# Editing a minibinder against a cupin barrel protein

The target is a Cupin 2 conserved barrel domain-containing protein, or possibly one domain of it.

Target sequence: MPDTSEHAHSHSTLAFGRLYADEAGESHFGALSMEMTERSFAPPAPAFWVSPMSEAARQGFLVVPAGWVGDLHPSPARMWIIVLDGEMEFQASDGERRSLVPGSALLLEDTTGKGHRSHVVGGLVATLAMVQMPAYSS

Starting minibinder, 90 residues: PSGIIYLKDLESGDVQMAQLPNSEDAPIDVEEDPETGDVTASVEITADLLRDNFGVLDDGLYRAMVFVLYENLAGNHRSKYVSAEIEIRN

Computed backbone of the complex, before any changes:
């Protein structure tokens, strides 16, 4: 059941996990906060709280087989992983693990260094949305 | 086995992606030791493969990042990661 609290405690910011690499090439989990702005996004509907809009390079959906295990690798590009169904576990090279359940999002930014591992948890497939972000300007 | 290749331009940071075919004629080889379960994967990255998947590339340094997708001898789905730096000179 979705949380029916009045959203008042998180509507001005929205937070997600991120996975990043330090200068020594070790990956770690951190946090990403987005400032949310109240906008009349679709008049005459009530106002929404919206994040800054970002460009995306590509997006797609993945159905990851039950029992799938991925080897250690850096993220090839900055990308969002959003779990639509099933469960994934990501493990940073520092040993920390995070479970992603339906509704979870993780920004992968460990584009250098050792990277991370990941696997599908349980006996069901995981369905993900993936959004690749553009390269940072040089 | 099959694969996904990401090609990163090391100067601009731009990353392109392509899917590699799943066939014995694919540039991918996967070997599994049936006693230890150790897996090695290799990918042959040729000029033809790059041109067919990414077109004409600017001169420069790139990193090819390949995710090899395979089913191990036990029937479980796995991936292996391999990478190489590539210089393009037209």
């Amino acid at each position: 059941m979705p949380d029916t609290s009045e959203h008042a405690h998180s509507h001005s910011t929205l937070a997600f996990g991120r996975l990043y690499a330090d200068e020594a090439g070790e990956s770690h989990f951190g946090a990403l906060s987005m400032e949310m702005t109240e906008r009349s996004f679709a008049p005459p509907a009530p106002a929404f709280w919206v994040s800054p809009m970002s460009e995306a390079a590509r997006q797609g959906f993945l159905v990851v087989p039950a029992g799938w295990v991925g080897d250690l690798h850096p993220s090839p590009a900055r990308m969002w992983i959003i779990v639509l169904d099933g469960e994934m576990e990501f493990q940073a090279s520092d040993g920390e693990r995070r479970s992603l359940v339906p509704g979870s999002a993780l920004l992968l930014e460990d584009t250098t260094g050792k990277g991370h591992r990941s696997h599908v948890v349980g006996g069901l497939v995981a369905t993900l949305a993936m959004v690749q972000m553009p390269a940072y300007s040089s | 086995p099959s694969g996904i290749i990401y090609l990163k331009d090391l100067e601009s940071g731009d990353v392109q992606m392509a899917q590699l075919p799943n066939s014995e004629d694919a540039p991918i080889d996967v070997e599994e030791d049936p006693e230890t379960g150790d897996v090695t994967a290799s990918v042959e990255i040729t000029a033809d493969l790059l041109r067919d998947n990414f077109g004409v590339l600017d001169d420069g340094l790139y990193r090819a990042m390949v995710f090899v997708l395979y089913e191990n001898l036990a029937g479980n789905h796995r991936s292996k990661y391999v990478s190489a730096e590539i210089e393009i000179r037209n």

The site centred on a target loop running from P65 to A77. Binder strand 6 (positions 77 to 81) lay along it, making backbone hydrogen bonds to target V69 and D71. Binder Y6, M65 and F67 gathered around target P76, while binder strand 2 reached target R58 and Q132.

Nothing was measured in a lab: every structure and outcome here is a computed prediction. Each variant was built on the current lead, the best design up to that point, and compared with it.

## 1. Position 56

V to E at position 56 was expected to make no real difference. This binder loop residue had no steady target contact as either valine or glutamate, so the new charge had no evident partner. Binder Y81 gained a backbone hydrogen bond to target D71, but the starting design remained the lead.

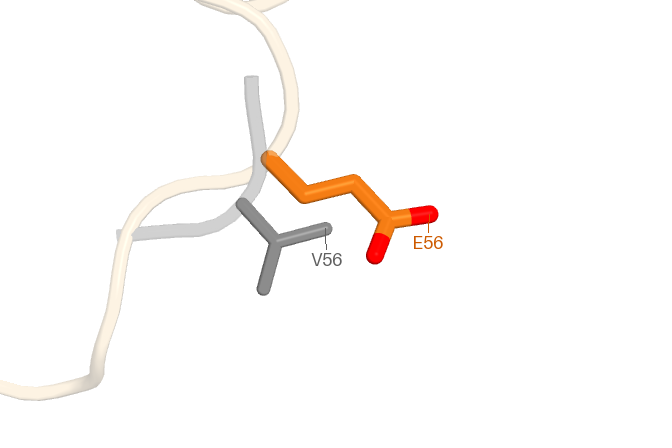
V to E at position 56, with no target residue near enough to draw; close-ups show old side chains in gray, new ones in orange and target residues in blue. The close-ups each come from a single predicted structure, whose polar contacts are dashed; the text counts only contacts that most of the models share.

## 2. Position 67

F to Y at position 67 was expected to hurt badly. Binder F67, on strand 5, had rested against target H73 and P76, and with tyrosine the binder could not be placed reliably. The only addition was a hydroxyl, which suggests a spot with little room or little tolerance for a polar group. The edit was dropped.

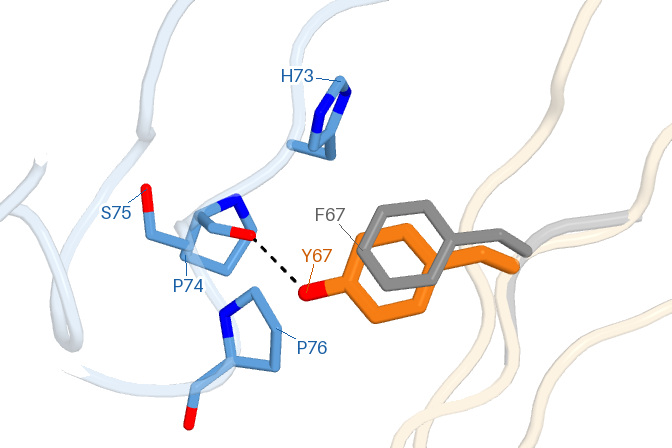
F to Y at position 67, beside target H73, P74, S75 and P76.

## 3. Positions 77 and 79

H to A at position 77 and S to I at position 79 were together expected to do serious harm. Binder H77 had leaned on target P65 and W68, and S79 on W68, while both formed backbone bonds to the loop. No trustworthy complex emerged. Alanine may have covered too little surface, or branched isoleucine may have crowded the strand pairing. Neither edit was kept.

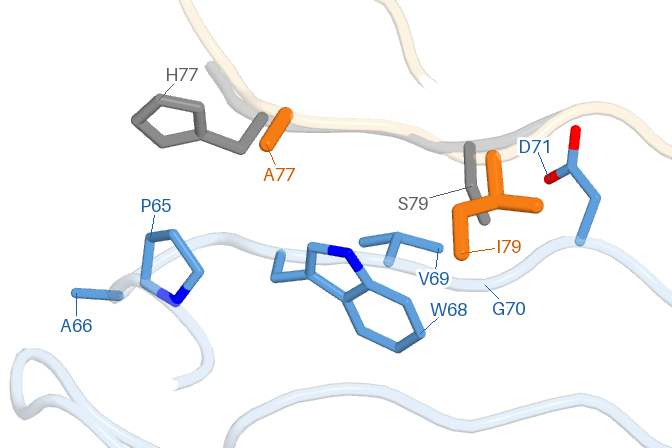
H to A at position 77 and S to I at position 79, near target P65, W68, V69 and D71.

## 4. Position 16

Q to E at position 16 was expected to help. On binder strand 2, the glutamine had only grazed target R58, whereas glutamate formed a salt bridge with it. The two side chains are nearly the same shape, so the negative charge was the likely source of the gain. This variant became the current lead.

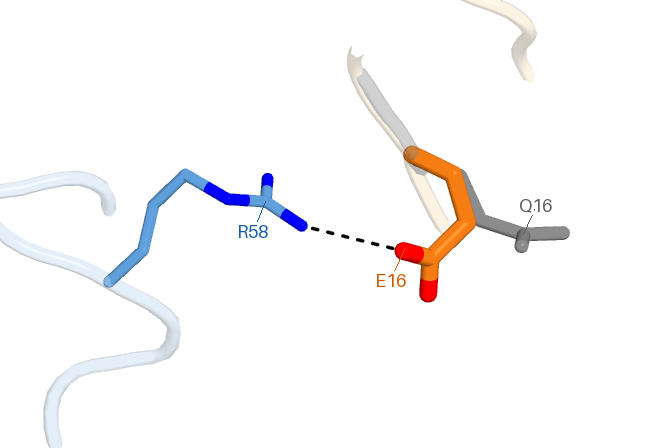
Q to E at position 16, next to target R58.

## 5. Positions 16 and 77

E to D at position 16 and H to P at position 77 came next, and the pair was expected to help. The shorter aspartate preserved the salt bridge to target R58. Proline kept the contacts with target P65 and W68 and the backbone bond to V69, and added packing against G67. Its rigid ring may suit this end of strand 6, though the two edits' contributions could not be separated. Both were carried forward.

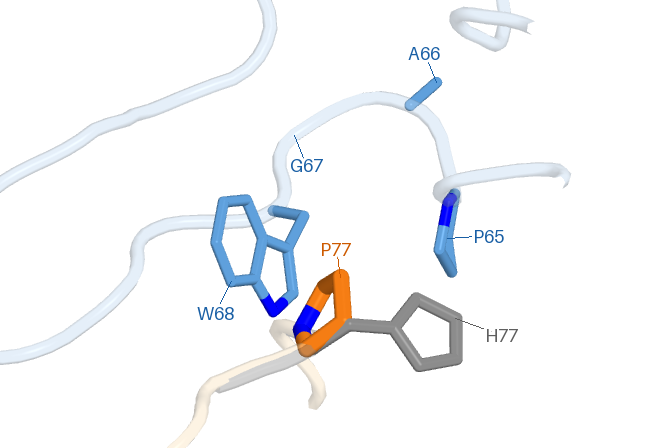
H to P at position 77, with target P65, A66, G67 and W68.

## 6. Positions 12 and 67

S to G at position 12, with F to Q at position 67, was expected to hurt severely, and the lead stood. Binder S12, in a loop, had merely brushed target A135, while F67 had covered H73 and P76. The variant had no dependable binding arrangement. Replacing the ring with a polar amide seems the likelier cause, although glycine could also have loosened the loop.

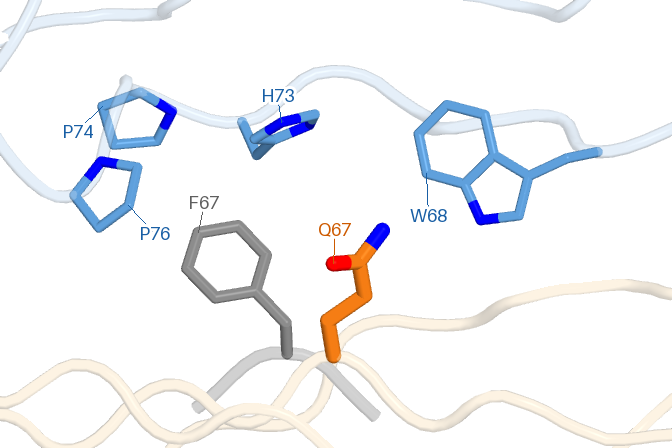
F to Q at position 67, near target W68, H73, P74 and P76.

## 7. Position 65

M to F at position 65 was expected to leave things much as they were. Methionine on binder strand 5 had touched target P76. Phenylalanine reached both P74 and P76, and binder V15 also came against P76. Aromatic rings often sit well on prolines, but the extra contact brought no clear benefit, and the edit was not adopted here.

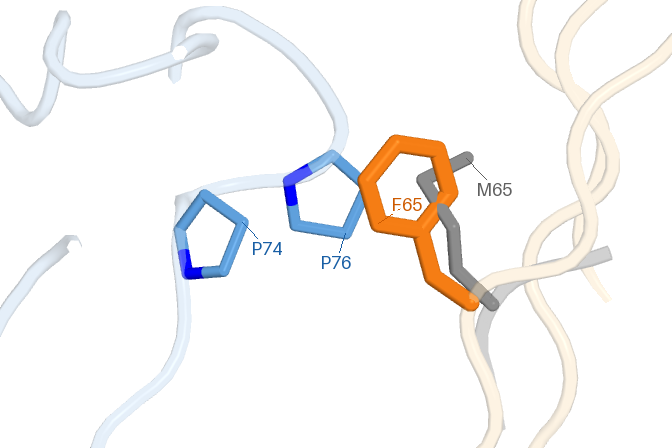
M to F at position 65, beside target P74 and P76.

## 8. Positions 1 and 77

P to A at position 1 and P to K at position 77 were expected to hurt. Binder position 1 had no lasting target contact either way. Lysine at 77 retained target P65, W68 and the V69 backbone bond but lost G67, and binder Y6 lost its contact with target M79. That points tentatively to giving up proline at 77 as the cost. The lead was unchanged.

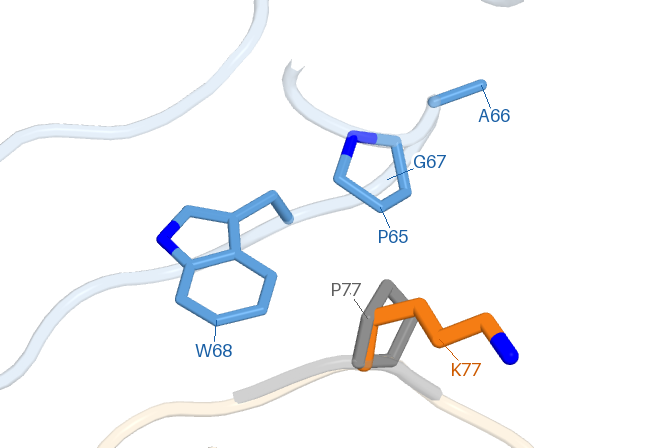
P to K at position 77, with target P65, A66, G67 and W68.

## 9. Positions 6 and 67

The combination of Y to N at position 6 and F to H at position 67 was expected to hurt and was discarded. On binder strand 1, asparagine still touched target P76 but no longer M79. Histidine at 67 kept target H73 and lost P76. Binder K8 gained a hydrogen bond to the P76 backbone and V15 gained packing there, apparently too little to offset two smaller, more polar side chains.

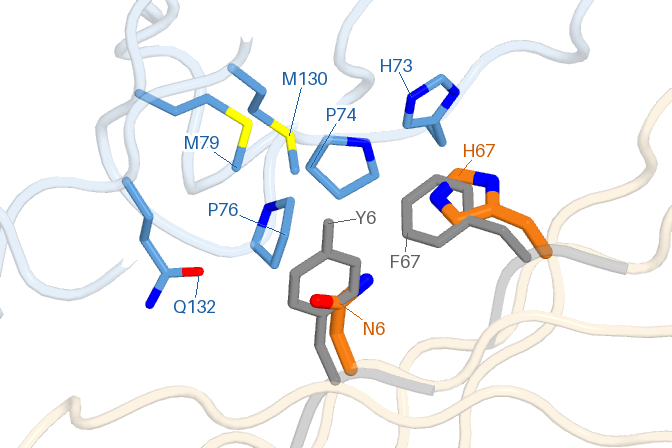
Y to N at position 6 and F to H at position 67, near target H73, P76 and M79.

## 10. Positions 14, 65 and 67

D to H at position 14, M to S at position 65 and F to N at position 67 were expected to hurt heavily. Binder D14 had hardly met target A135, but M65 and F67 had both packed against P76. No convincing complex was predicted, plausibly because small polar residues stripped that proline of its hydrophobic cover. No single edit could be blamed, and all were dropped.

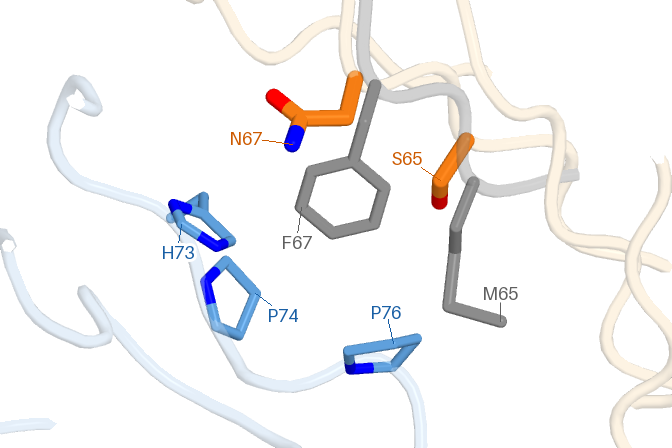
M to S at position 65 and F to N at position 67, near target H73, P74 and P76.

## 11. Positions 6 and 80

Little change was expected from Y to F at position 6 with K to Q at position 80. Binder F6 held target P76 but lost M79. Binder K80 had formed a salt bridge with target D71 in the starting design, but in the current lead it only skimmed that residue, as did glutamine. Neither the hydroxyl nor the positive charge appeared essential, and the lead stayed.

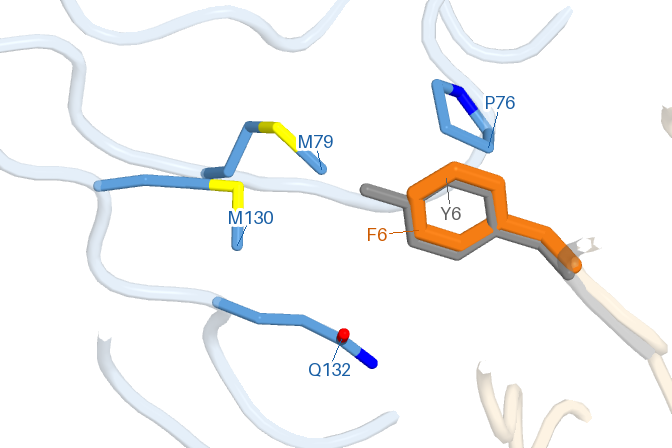
Y to F at position 6, near target P76, M79, M130 and Q132.

## 12. Position 79

S to Q at position 79 was expected to be roughly neutral. The binder's glutamine retained serine's packing on target W68 and its backbone bonds to V69 and D71. It added contact with G70 and hydrogen bonds to D71 and H73, while binder Y6 lost target M79. New hydrogen bonds may only repay the cost of displacing water. The lead kept its serine.

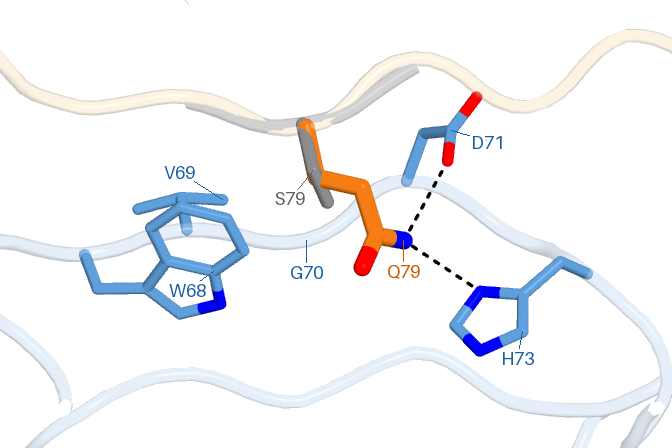
S to Q at position 79, along target W68, V69, G70, D71 and H73.

## 13. Positions 8, 65 and 79

K to R at position 8, M to F at position 65 and S to Q at position 79 were jointly expected to help. Binder K8 had lacked a steady contact, but arginine, with several hydrogen bond donors, reached the backbone of target S75, P76 and T111. Binder F65 added packing on target P74, and Q79 added contact with G70 and a hydrogen bond to H73.

The latter two edits had each been neutral alone, which makes arginine a plausible contributor. It was never tried by itself, however, and the gain may have needed the combination. All three entered the current lead.

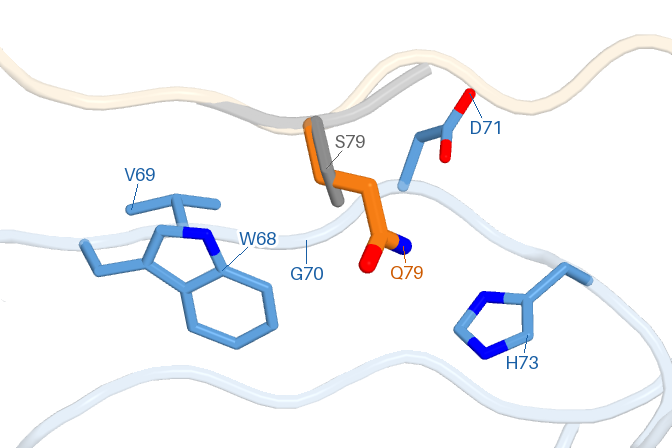
S to Q at position 79, one of this variant's edits, with target W68, G70, D71 and H73.

## 14. Positions 65 and 80

F to E at position 65 plus K to N at position 80 was expected to be very damaging. Binder F65 had covered target P74 and P76, while K80 had only a marginal contact with D71. The binder no longer had a credible placement. A carboxylate facing two nonpolar proline rings is the likelier explanation, though asparagine may have contributed. Both edits were rejected.

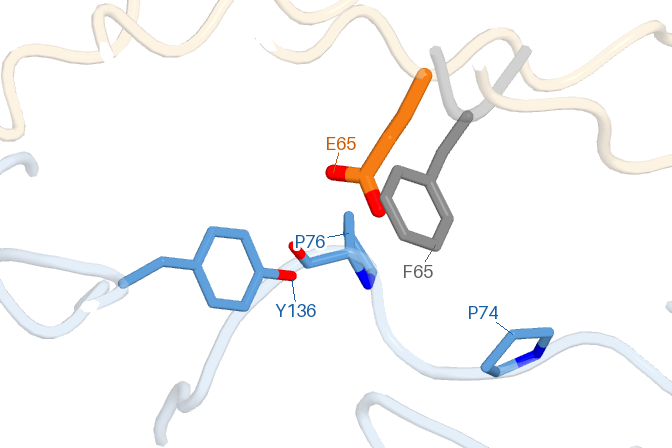
F to E at position 65, near target P74, P76 and Y136.

## 15. Position 24

E to P at position 24 was expected to neither help nor hurt. This binder loop position made no consistent target contact before or after, and any stiffening from proline brought no evident benefit. The lead kept its glutamate.

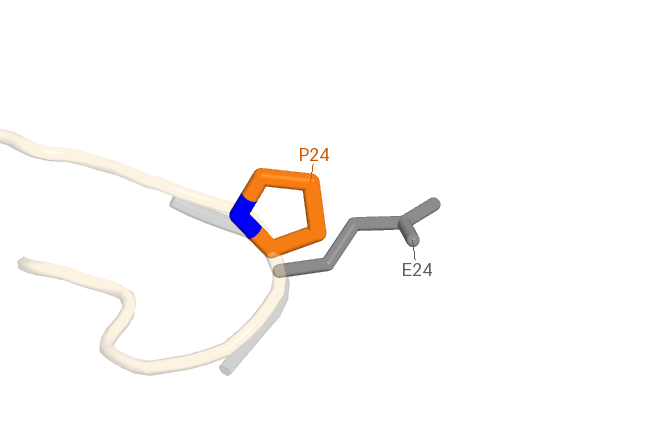
E to P at position 24, with no target residue close enough to draw.

## 16. Positions 78, 79 and 81

R to L at position 78, Q to H at position 79 and Y to M at position 81 were expected to hurt greatly. Binder L78 still packed on target V69 but lost arginine's hydrogen bond to the G67 backbone. Binder M81 still touched target H73 and P74 but lost the backbone bond to D71, and binder F65 slipped off P74.

Meanwhile, binder H79 kept the strand pairing and hydrogen-bonded to target W68 and H73, and K80 regained its salt bridge to D71. The losses apparently outweighed these contacts, though the damage could not be assigned to one edit. None was kept.

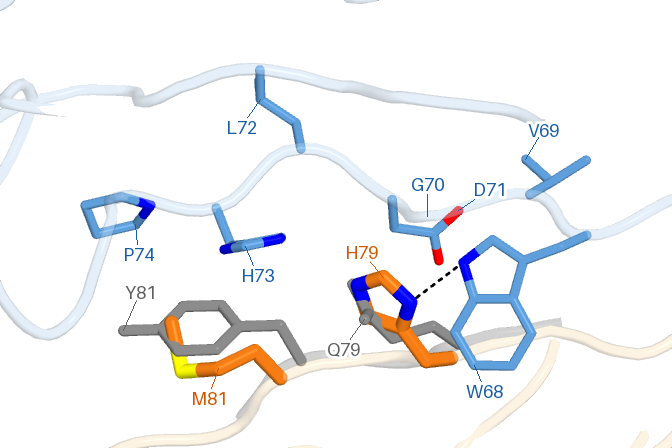
Q to H at position 79 and Y to M at position 81, along target W68 through P74.

## The best design

Variant 13 was the best overall, with a confidently predicted interface, and was expected to bind far better than the start. It carried K to R at position 8, Q to D at position 16, M to F at position 65, H to P at position 77 and S to Q at position 79.

Final sequence: PSGIIYLRDLESGDVDMAQLPNSEDAPIDVEEDPETGDVTASVEITADLLRDNFGVLDDGLYRAFVFVLYENLAGNPRQKYVSAEIEIRN

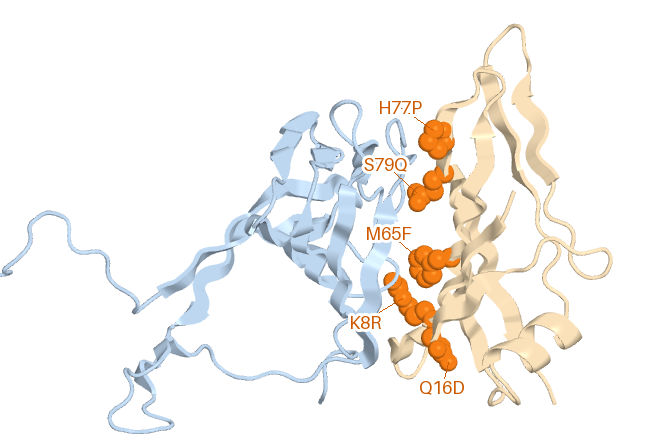
The final complex, with the target in pale blue, the binder in pale orange and side chains that differ from the start as orange spheres.

## What this target wants

The predictions favored nonpolar cover over target H73, P74 and P76. That meant phenylalanine at binder position 67, methionine or phenylalanine at 65, and an aromatic ring at 6. Every variant replacing F67 fared worse, even with tyrosine alone, as did those placing serine or glutamate at 65.

They also favored keeping binder strand 6 paired with target V69 and D71. The best version had proline at 77, arginine at 78 bonding to the G67 backbone, glutamine at 79 (serine did about as well) and tyrosine at 81. Variants with alanine or lysine at 77, or isoleucine at 79, did worse, always alongside another edit.

Around that core, the predictions favored an acidic side chain at binder position 16 facing target R58, next to V15 and its backbone bonds to R58 and Q132. Arginine at 8, reaching target backbone atoms, was promising in combination. Edits to the noncontacting binder loop positions 24 and 56 offered no predicted gain. The clearest thing to avoid was trading the hydrophobic side chains around target P76 for polar or charged ones.